# Pairing with a strand of a bacterial phosphotransferase domain

An exposed β-strand poses a double chemical problem: a partner must replace the water on its backbone while accommodating the greasy and charged side chains around it. This site, on a bacterial aminoglycoside phosphotransferase domain-containing protein, is approached by an 83-residue minibinder that lays a strand alongside it and a helix nearby. Every structure here is computed, and each verdict on binding comes from scoring those models rather than from experiment.

Target sequence: MDRADREIAMLETLAAKGLPTVAVVGKTTVHGQPAIIFERCSGSSADIVRNRSVIDDRLLNEASVASLSRIRAVMLETPIAVGRLNLLIRPDGAVVLSDPEGVWEGRPPPQDQVALIDLLLAAAQAKLGRS

Starting binder: SKALRRAVQLYAYVAAMDYVLKKGIKIEPGVPMTLFLKVPLKDSGEIIDVDVVIPPDDGSLEEVIKKRFEEVEKKVAEEEAAN

Here is the predicted structure of the unmutated complex.
């Protein structure tokens, strides 16, 4: 099982729990190397938050609120943790998990991961006039 | 290596187009398809990320792929010879 297969399997595990995940179009070979093909996203949480402050909310919308609420609820209630909370923003504004660097079923997410989700959720709601 | 990273970057566009064609994935008329390829290299573990924009298919995609593959193959050979 190569690294591409392991990443796809981790994303499938997360998706099976009901978490929104980056869309895998397929797996191929590029010049003899394994490759994962994803649909391209508009950006990441790093484009929105820096040093625990919102620096840009352009990517956030109602879809962000729905997806972030889902991520928060599923991760806490399952519970399930990831090695790294990498969040991408789809063109429609939905937030998805990517490159998890590990999946631990039965473990609650670290407090810093929940804090990032809450910061992004608050930013999205504020942009929509709900704070 | 530097040469392998460059070859992967150059071949990624052709590989993505070929995959879409062979799998019968429809490209909306007049709308390019935007993809992201993640290539974890077998030997080093280095990950090469490539943004790919596949042009709308006007019926010539197989010819475009063949031409692009030949161009990439020549480019890689030229860059390897220069080193």
């Amino acid at each position: 099982m190569d690294r591409a297969d392991r990443e796809i399997a981790m994303l499938e595990t997360l998706a099976a729990k009901g978490l929104p995940t980056v869309a895998v179009v397929g797996k191929t070979t590029v010049h003899g190397q394994p490759a994962i093909i994803f649909e391209r996203c508009s950006g990441s949480s790093a484009d929105i938050v820096r040093n625990r402050s919102v620096i840009d909310d352009r990517l956030l919308n109602e879809a962000s609120v729905a997806s972030l609420s889902r991520i928060r609820a599923v991760m806490l209630e399952t519970p399930i943790a990831v090695g790294r909370l990498n969040l991408l923003i789809r063109p429609d504004g939905a937030v998805v998990l990517s490159d998890p660097e590990g999946v631990w079923e039965g473990r609650p997410p670290p407090q810093d991961q929940v804090a990032l989700i809450d910061l992004l959720l608050a930013a999205a709601q504020a942009k929509l006039g709900r704070s | 290596s530097k040469a392998l990273r460059r070859a992967v970057q150059l071949y990624a566009y052709v590989a993505a187009m070929d995959y879409v064609l062979k799998k019968g994935i429809k490209i909306e008329p007049g709308v390019p398809m935007t993809l992201f390829l993640k290539v974890p290299l077998k030997d080093s573990g280095e990950i090469i990320d490539v943004d790919v924009v596949i042009p709308p298919d006007d019926g010539s995609l197989e010819e475009v792929i063949k031409k692009r593959f030949e161009e990439v193959e020549k480019k890689v050979a030229e860059e390897e010879a220069a080193n």

Swaps always name binder residues, and the starting binder is the first lead.

## The first helix and the paired strand

The first variant combines A7F, A12L, F36R and D51E. Binder A7 touches target H31, A12 grazes target V30, F36 pairs its backbone with target F38, and D51 forms a salt bridge with target R40. The variant is predicted to bind far less strongly than the current lead. No reliable pose emerges; arginine near target R40 might be repelled, but no swap is isolated.

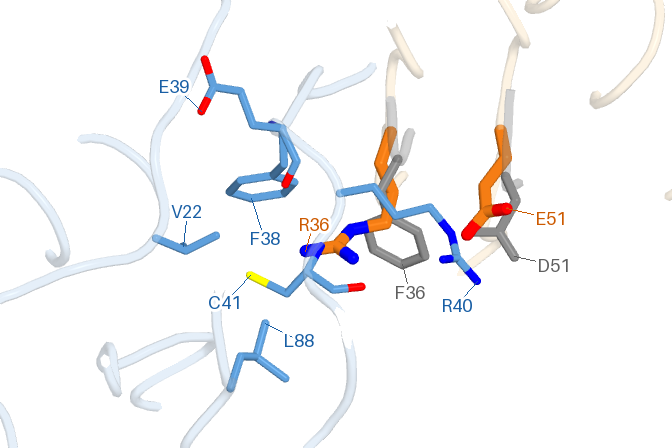
F36R and D51E, overlaid on the earlier pose near target F38 and R40, with old side chains gray, new ones orange and target residues blue. Throughout, dashed lines are the polar contacts of just the one model drawn; the description keeps to bonds found in a majority of the models.

Next come A7L, Y11F and F36L. Binder A7 and Y11 rest on target H31, and F36 on target F38. The predicted effect on binding is unfavorable. Binder F11 holds its contact, but L7 loses H31 and L36 keeps only the backbone bond. Binder L41 also leaves target Q33, so scattered packing losses may add up.

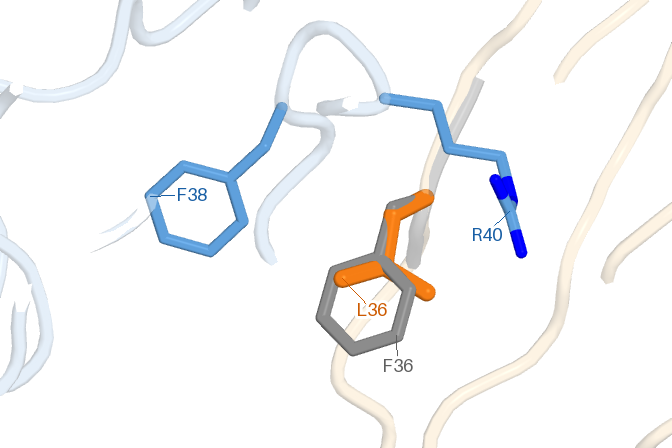
F36L beside target F38 and R40.

Another variant carries Y19F, I25L, L37H and K38N. Binder Y19 covers target V25, G26, T28 and I37; I25 grazes target V25, and L37 touches target I37. Binder K38 forms salt bridges with target E7 and D99 and a backbone bond with target I36. Under these swaps, modelled binding is much worse. The pose is uncertain, plausibly because neutral asparagine cannot replace lysine's charge.

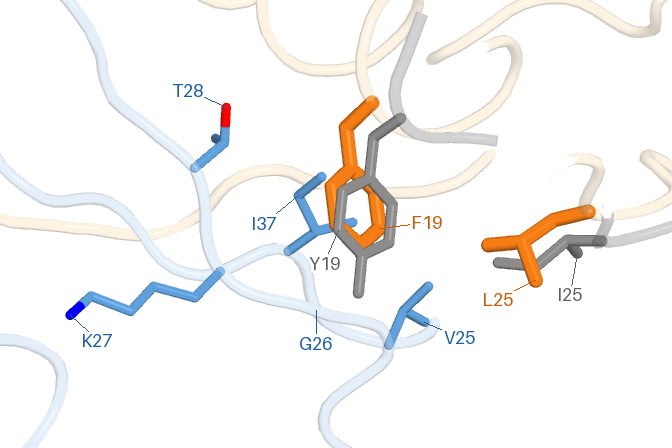
Y19F and I25L near target V25, G26, T28 and I37.

V8F, L35R, L37F and V39T follow. Binder V8 grazes target V30, H31 and Q33, both leucines lean on target I37, and V39 meets target Q33 and A35. What the swaps do is sharply reduce predicted binding. No dependable pose remains; added charge and bulk around target I37 may spoil its hydrophobic packing.

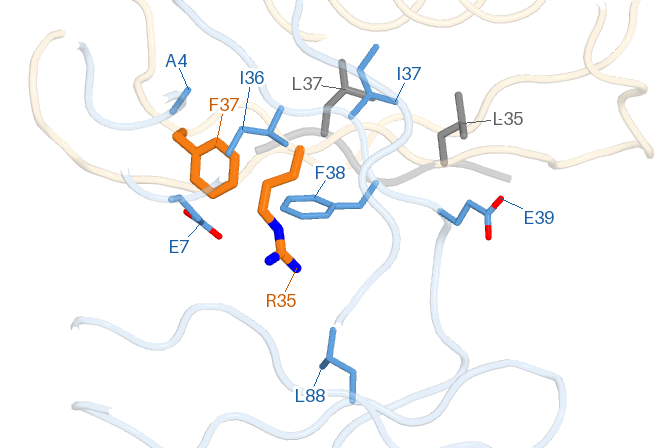
L35R and L37F, overlaid on the earlier pose near target I36, I37 and F38.

## The two ends of the strand

Y19T, F36M and P40F alter the tyrosine spanning target V25 to I37, the phenylalanine on target F38, and a proline touching target R3. The model puts binding about on par with the current lead. Binder T19 retains only target I37, while M36 preserves the old contacts. Binder F40 reaches target R3, A4, P34 and I36, and adds a backbone bond to target P34. Gains there may offset the lost tyrosine packing.

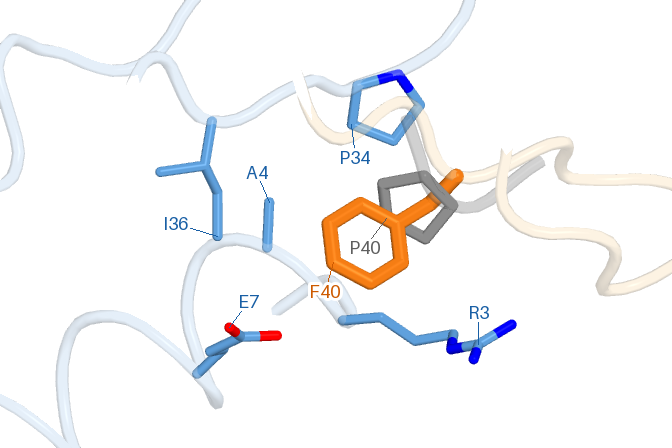
P40F among target R3, A4, P34 and I36.

The next variant has I27M, T34P and P40I. Binder I27 has no steady contact, T34 packs against and backbone-bonds to target R40, and P40 touches target R3. It is predicted to bind more strongly and becomes the current lead, carrying all three swaps forward. Binder M27 stays off the interface, and P34 keeps the packing without the bond. Binder I40 touches target R3 and A4 and bonds to target P34. Unlike proline, isoleucine has a backbone NH to donate, which may extend the pairing, although F40 made that bond without a net gain.

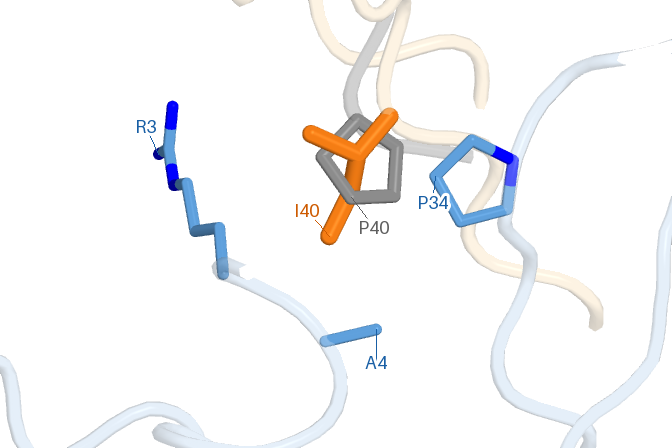
P40I beside target R3, A4 and P34.

L4R, L41I, K42N and I47V come together. Binder L4 grazes target H31 and Q33, L41 packs on target Q33, and I47 on target R3. Binder K42 hydrogen-bonds to target G32 and Q33 and touches target P34. The expected effect is strongly unfavorable. With no trustworthy pose, the cause is unclear, though the shorter asparagine may miss the G32 backbone.

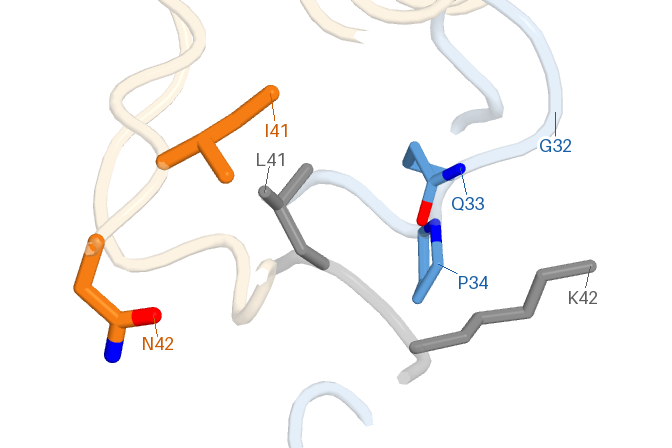
K42N and L41I, overlaid on the earlier pose near target G32, Q33 and P34.

## The middle of the strand and its neighbors

L4H, L37Y, K38P and I47E change the leucines near target H31 and I37, the lysine bridging target E7 and D99, and the isoleucine on target R3. With these swaps, computed binding is far worse. No settled pose results. Proline removes both the charge and the backbone NH at binder position 38, probably disrupting the salt bridges and pairing together.

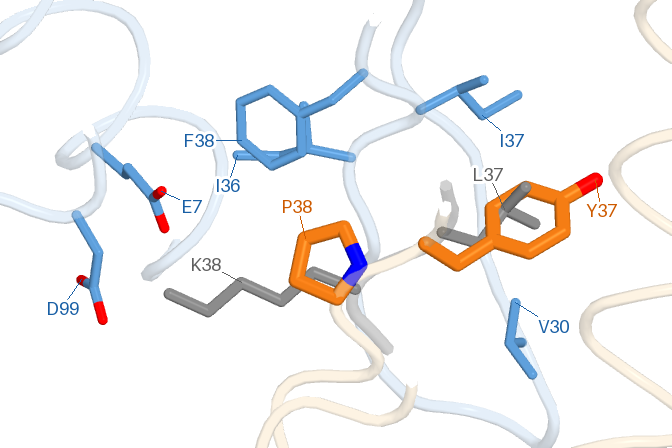
K38P and L37Y near target E7, I36, I37 and D99.

Next are E28K, P34T, F36G and I40K. Binder E28 has no steady partner, P34 touches target R40, F36 pairs with target F38, and I40 meets target R3, A4 and P34. The swaps reduce predicted binding, and the pose changes. Binder K40 now bridges target E7 and D99, as K38 did, while G36 bonds to target R40. The strand appears to slide by two residues, perhaps because the acids attract the new lysine.

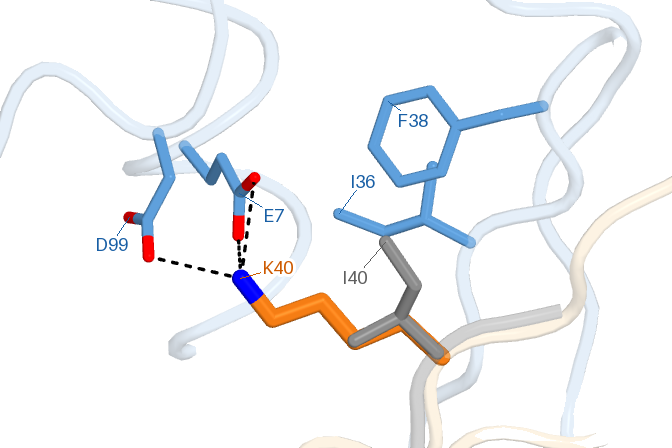
I40K near target E7, I36, F38 and D99, with the old binder overlaid on the new pose.

V8M, L35R and K38R replace the valine grazing target V30, the leucine on target I37, and the bridging lysine. Binding is likely far looser than in the current lead, according to the model. Binder M8 packs on target V30 and H31, but R35 has no steady contact. Binder R38 pairs with target F38 and touches target R40, abandoning the acids. This suggests another slipped strand, so keeping a positive charge does not guarantee keeping its partners.

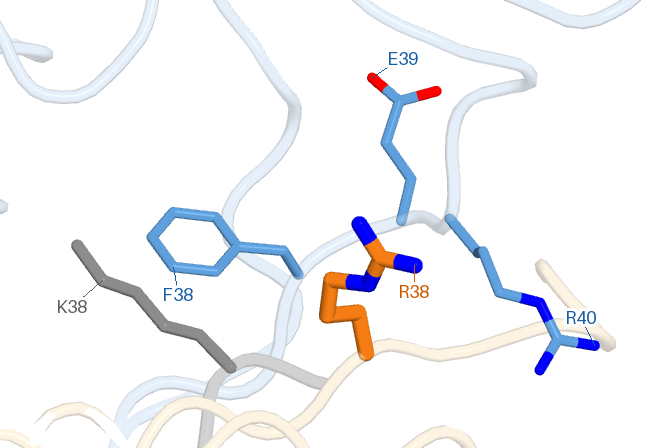
K38R near target F38, E39 and R40, with the old binder overlaid on the new pose.

A7G, L37M and D51N alter the contacts with target H31, I37 and R40, respectively. This variant is predicted to bind about as strongly as the current lead, which stays. Binder G7 only brushes H31, while flexible, nonpolar M37 still packs on target I37. Binder N51 touches R40 without a salt bridge, suggesting that this charge pair is dispensable.

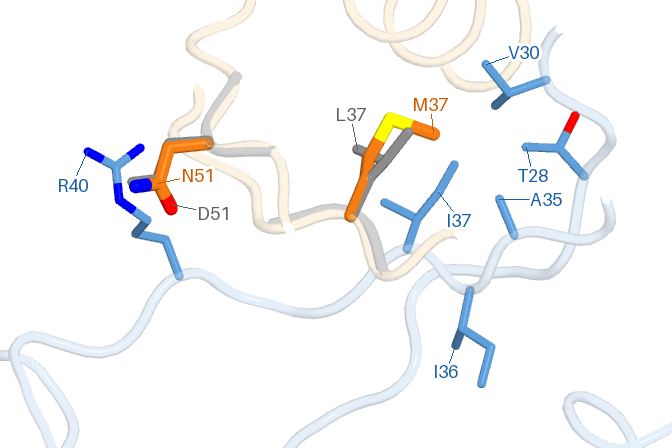
L37M and D51N near target I37 and R40.

## The flanking helix, loops and second strand

L4K, L35K and I47Y replace residues lying near target H31 and Q33, on target I37, and on target R3, respectively. Their computed effect is very unfavorable. Binder K4 grazes target Q33, K35 turns to target V25, and Y47 only brushes target E7. Binder D51 also stops packing on target R40. As with arginine, a charge at binder position 35 seems poorly suited to covering target I37.

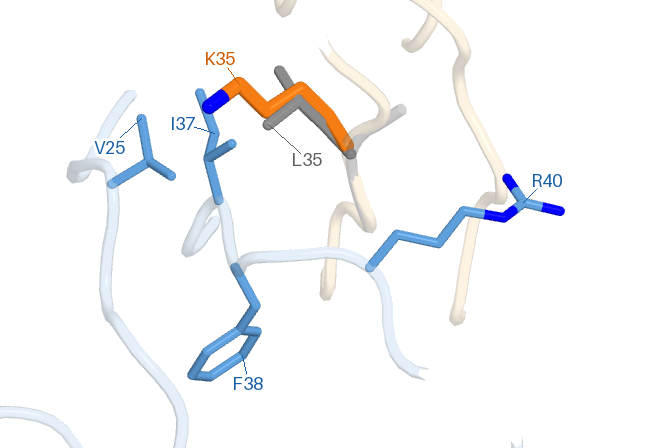
L35K near target V25, I37 and F38.

I25V, F36L, L41M and I47F change residues that pack on target V25, F38, Q33 and R3, respectively. Under these swaps, predicted binding is essentially unaffected. Binder V25 and M41 keep their contacts, L36 retains only its backbone bond, and F47 loses R3. Binder P34 gains a backbone bond with target R40, possibly compensating. F36L has now appeared in both a loss and a tie, so its company seems to matter.

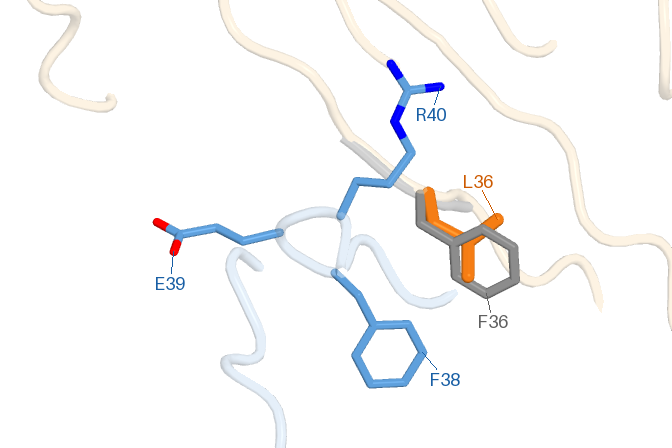
F36L beside target F38, E39 and R40.

Y19G, L37F, K38A and K42R affect the tyrosine over target V25, G26 and I37, the leucine on target I37, and the lysines at target E7 and G32. Together they greatly reduce expected binding. No credible pose is found. Lost salt bridges, lost tyrosine packing and a bulky ring at binder position 37 could all contribute.

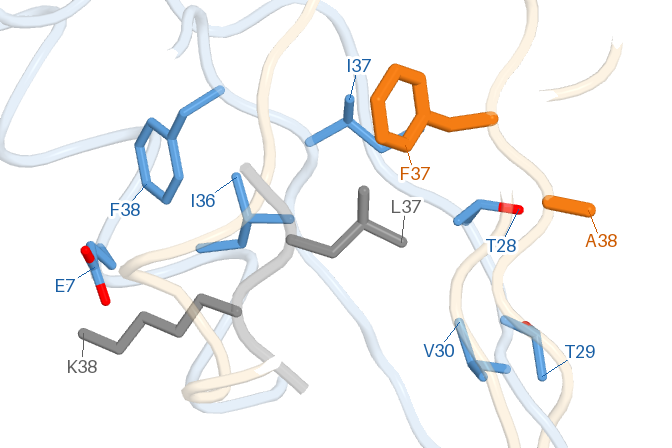
K38A and L37F, overlaid on the earlier pose near target E7, I36 and I37.

A7P, A12L, I25Y and E80A come next. Binder A7 touches target H31, A12 grazes target V30, I25 packs on target V25, and E80 has no steady contact. The prediction is much looser binding than the current lead. Binder L12 and Y25 pack on target V30 and V25, but P7 loses H31, the pose shifts, and binder V39 leaves V30. Larger side chains may be displacing the binder.

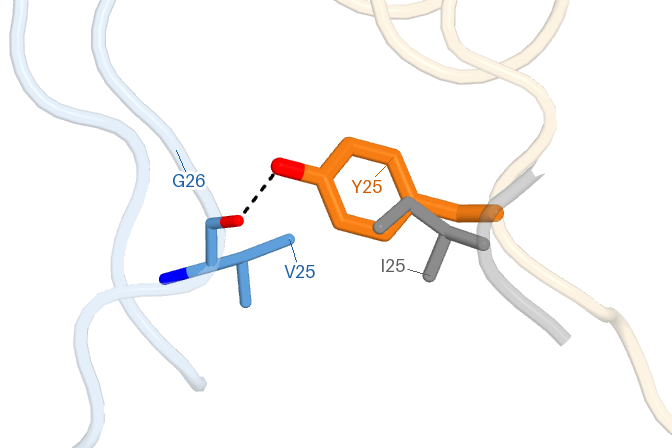
I25Y beside target V25 and G26.

Y13P, F36H, L37V and F69L form another variant. Binder Y13 and F69 have no steady target contacts, F36 pairs with target F38, and L37 packs on target I37. It is predicted to bind more strongly and becomes the current lead. Binder H36 preserves the packing and backbone bond, V37 lightly touches target V30, A35, I36 and I37, and P13 and L69 remain off the interface. Valine's preference for strands may help, but the contacts do not explain the gain.

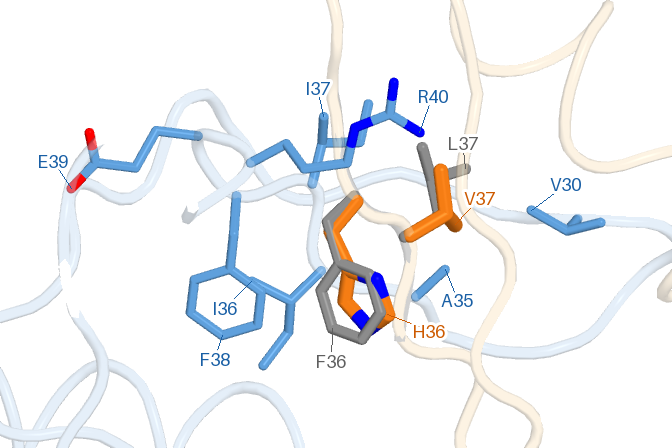
F36H and L37V near target A35, I36, I37 and F38.

## What the target wants

That last variant is the best predicted design, carrying Y13P, I27M, T34P, F36H, L37V, P40I and F69L.

Final binder: SKALRRAVQLYAPVAAMDYVLKKGIKMEPGVPMPLHVKVILKDSGEIIDVDVVIPPDDGSLEEVIKKRLEEVEKKVAEEEAAN

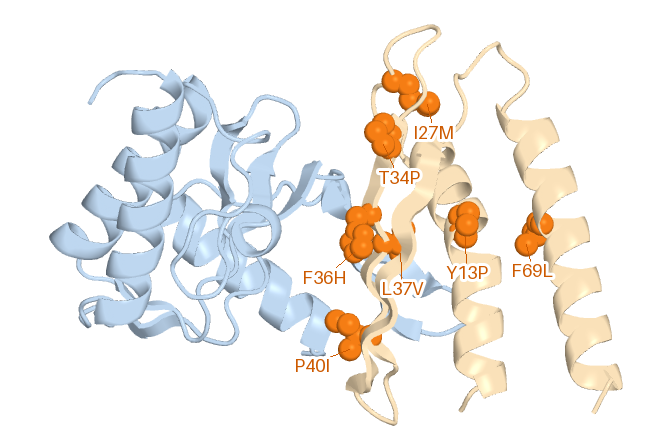
The final complex, with the target pale blue, the binder pale orange and side chains changed from the start as orange spheres.

Because swaps always came in groups, each preference is an inference. The predictions favor a strand held in register, with binder positions 36, 38 and 40 bonding to the backbones of target F38, I36 and P34. They favor lysine at binder position 38, facing target E7 and D99; every variant replacing it fares far worse.

Elsewhere on the binder, they favor leucine at 35 and a nonaromatic hydrophobic residue at 37 around target I37, isoleucine at 40 against target R3 and A4, and lysine at 42 by the target G32 loop. Histidine, phenylalanine or methionine suits position 36. Binder A7, Y11 and Y19 supply flanking contacts, while the charge on binder D51 appears optional.

The predictions argue against positive charge at binder position 35, rings at 37, and a second lysine at 40 that could draw the strand out of register.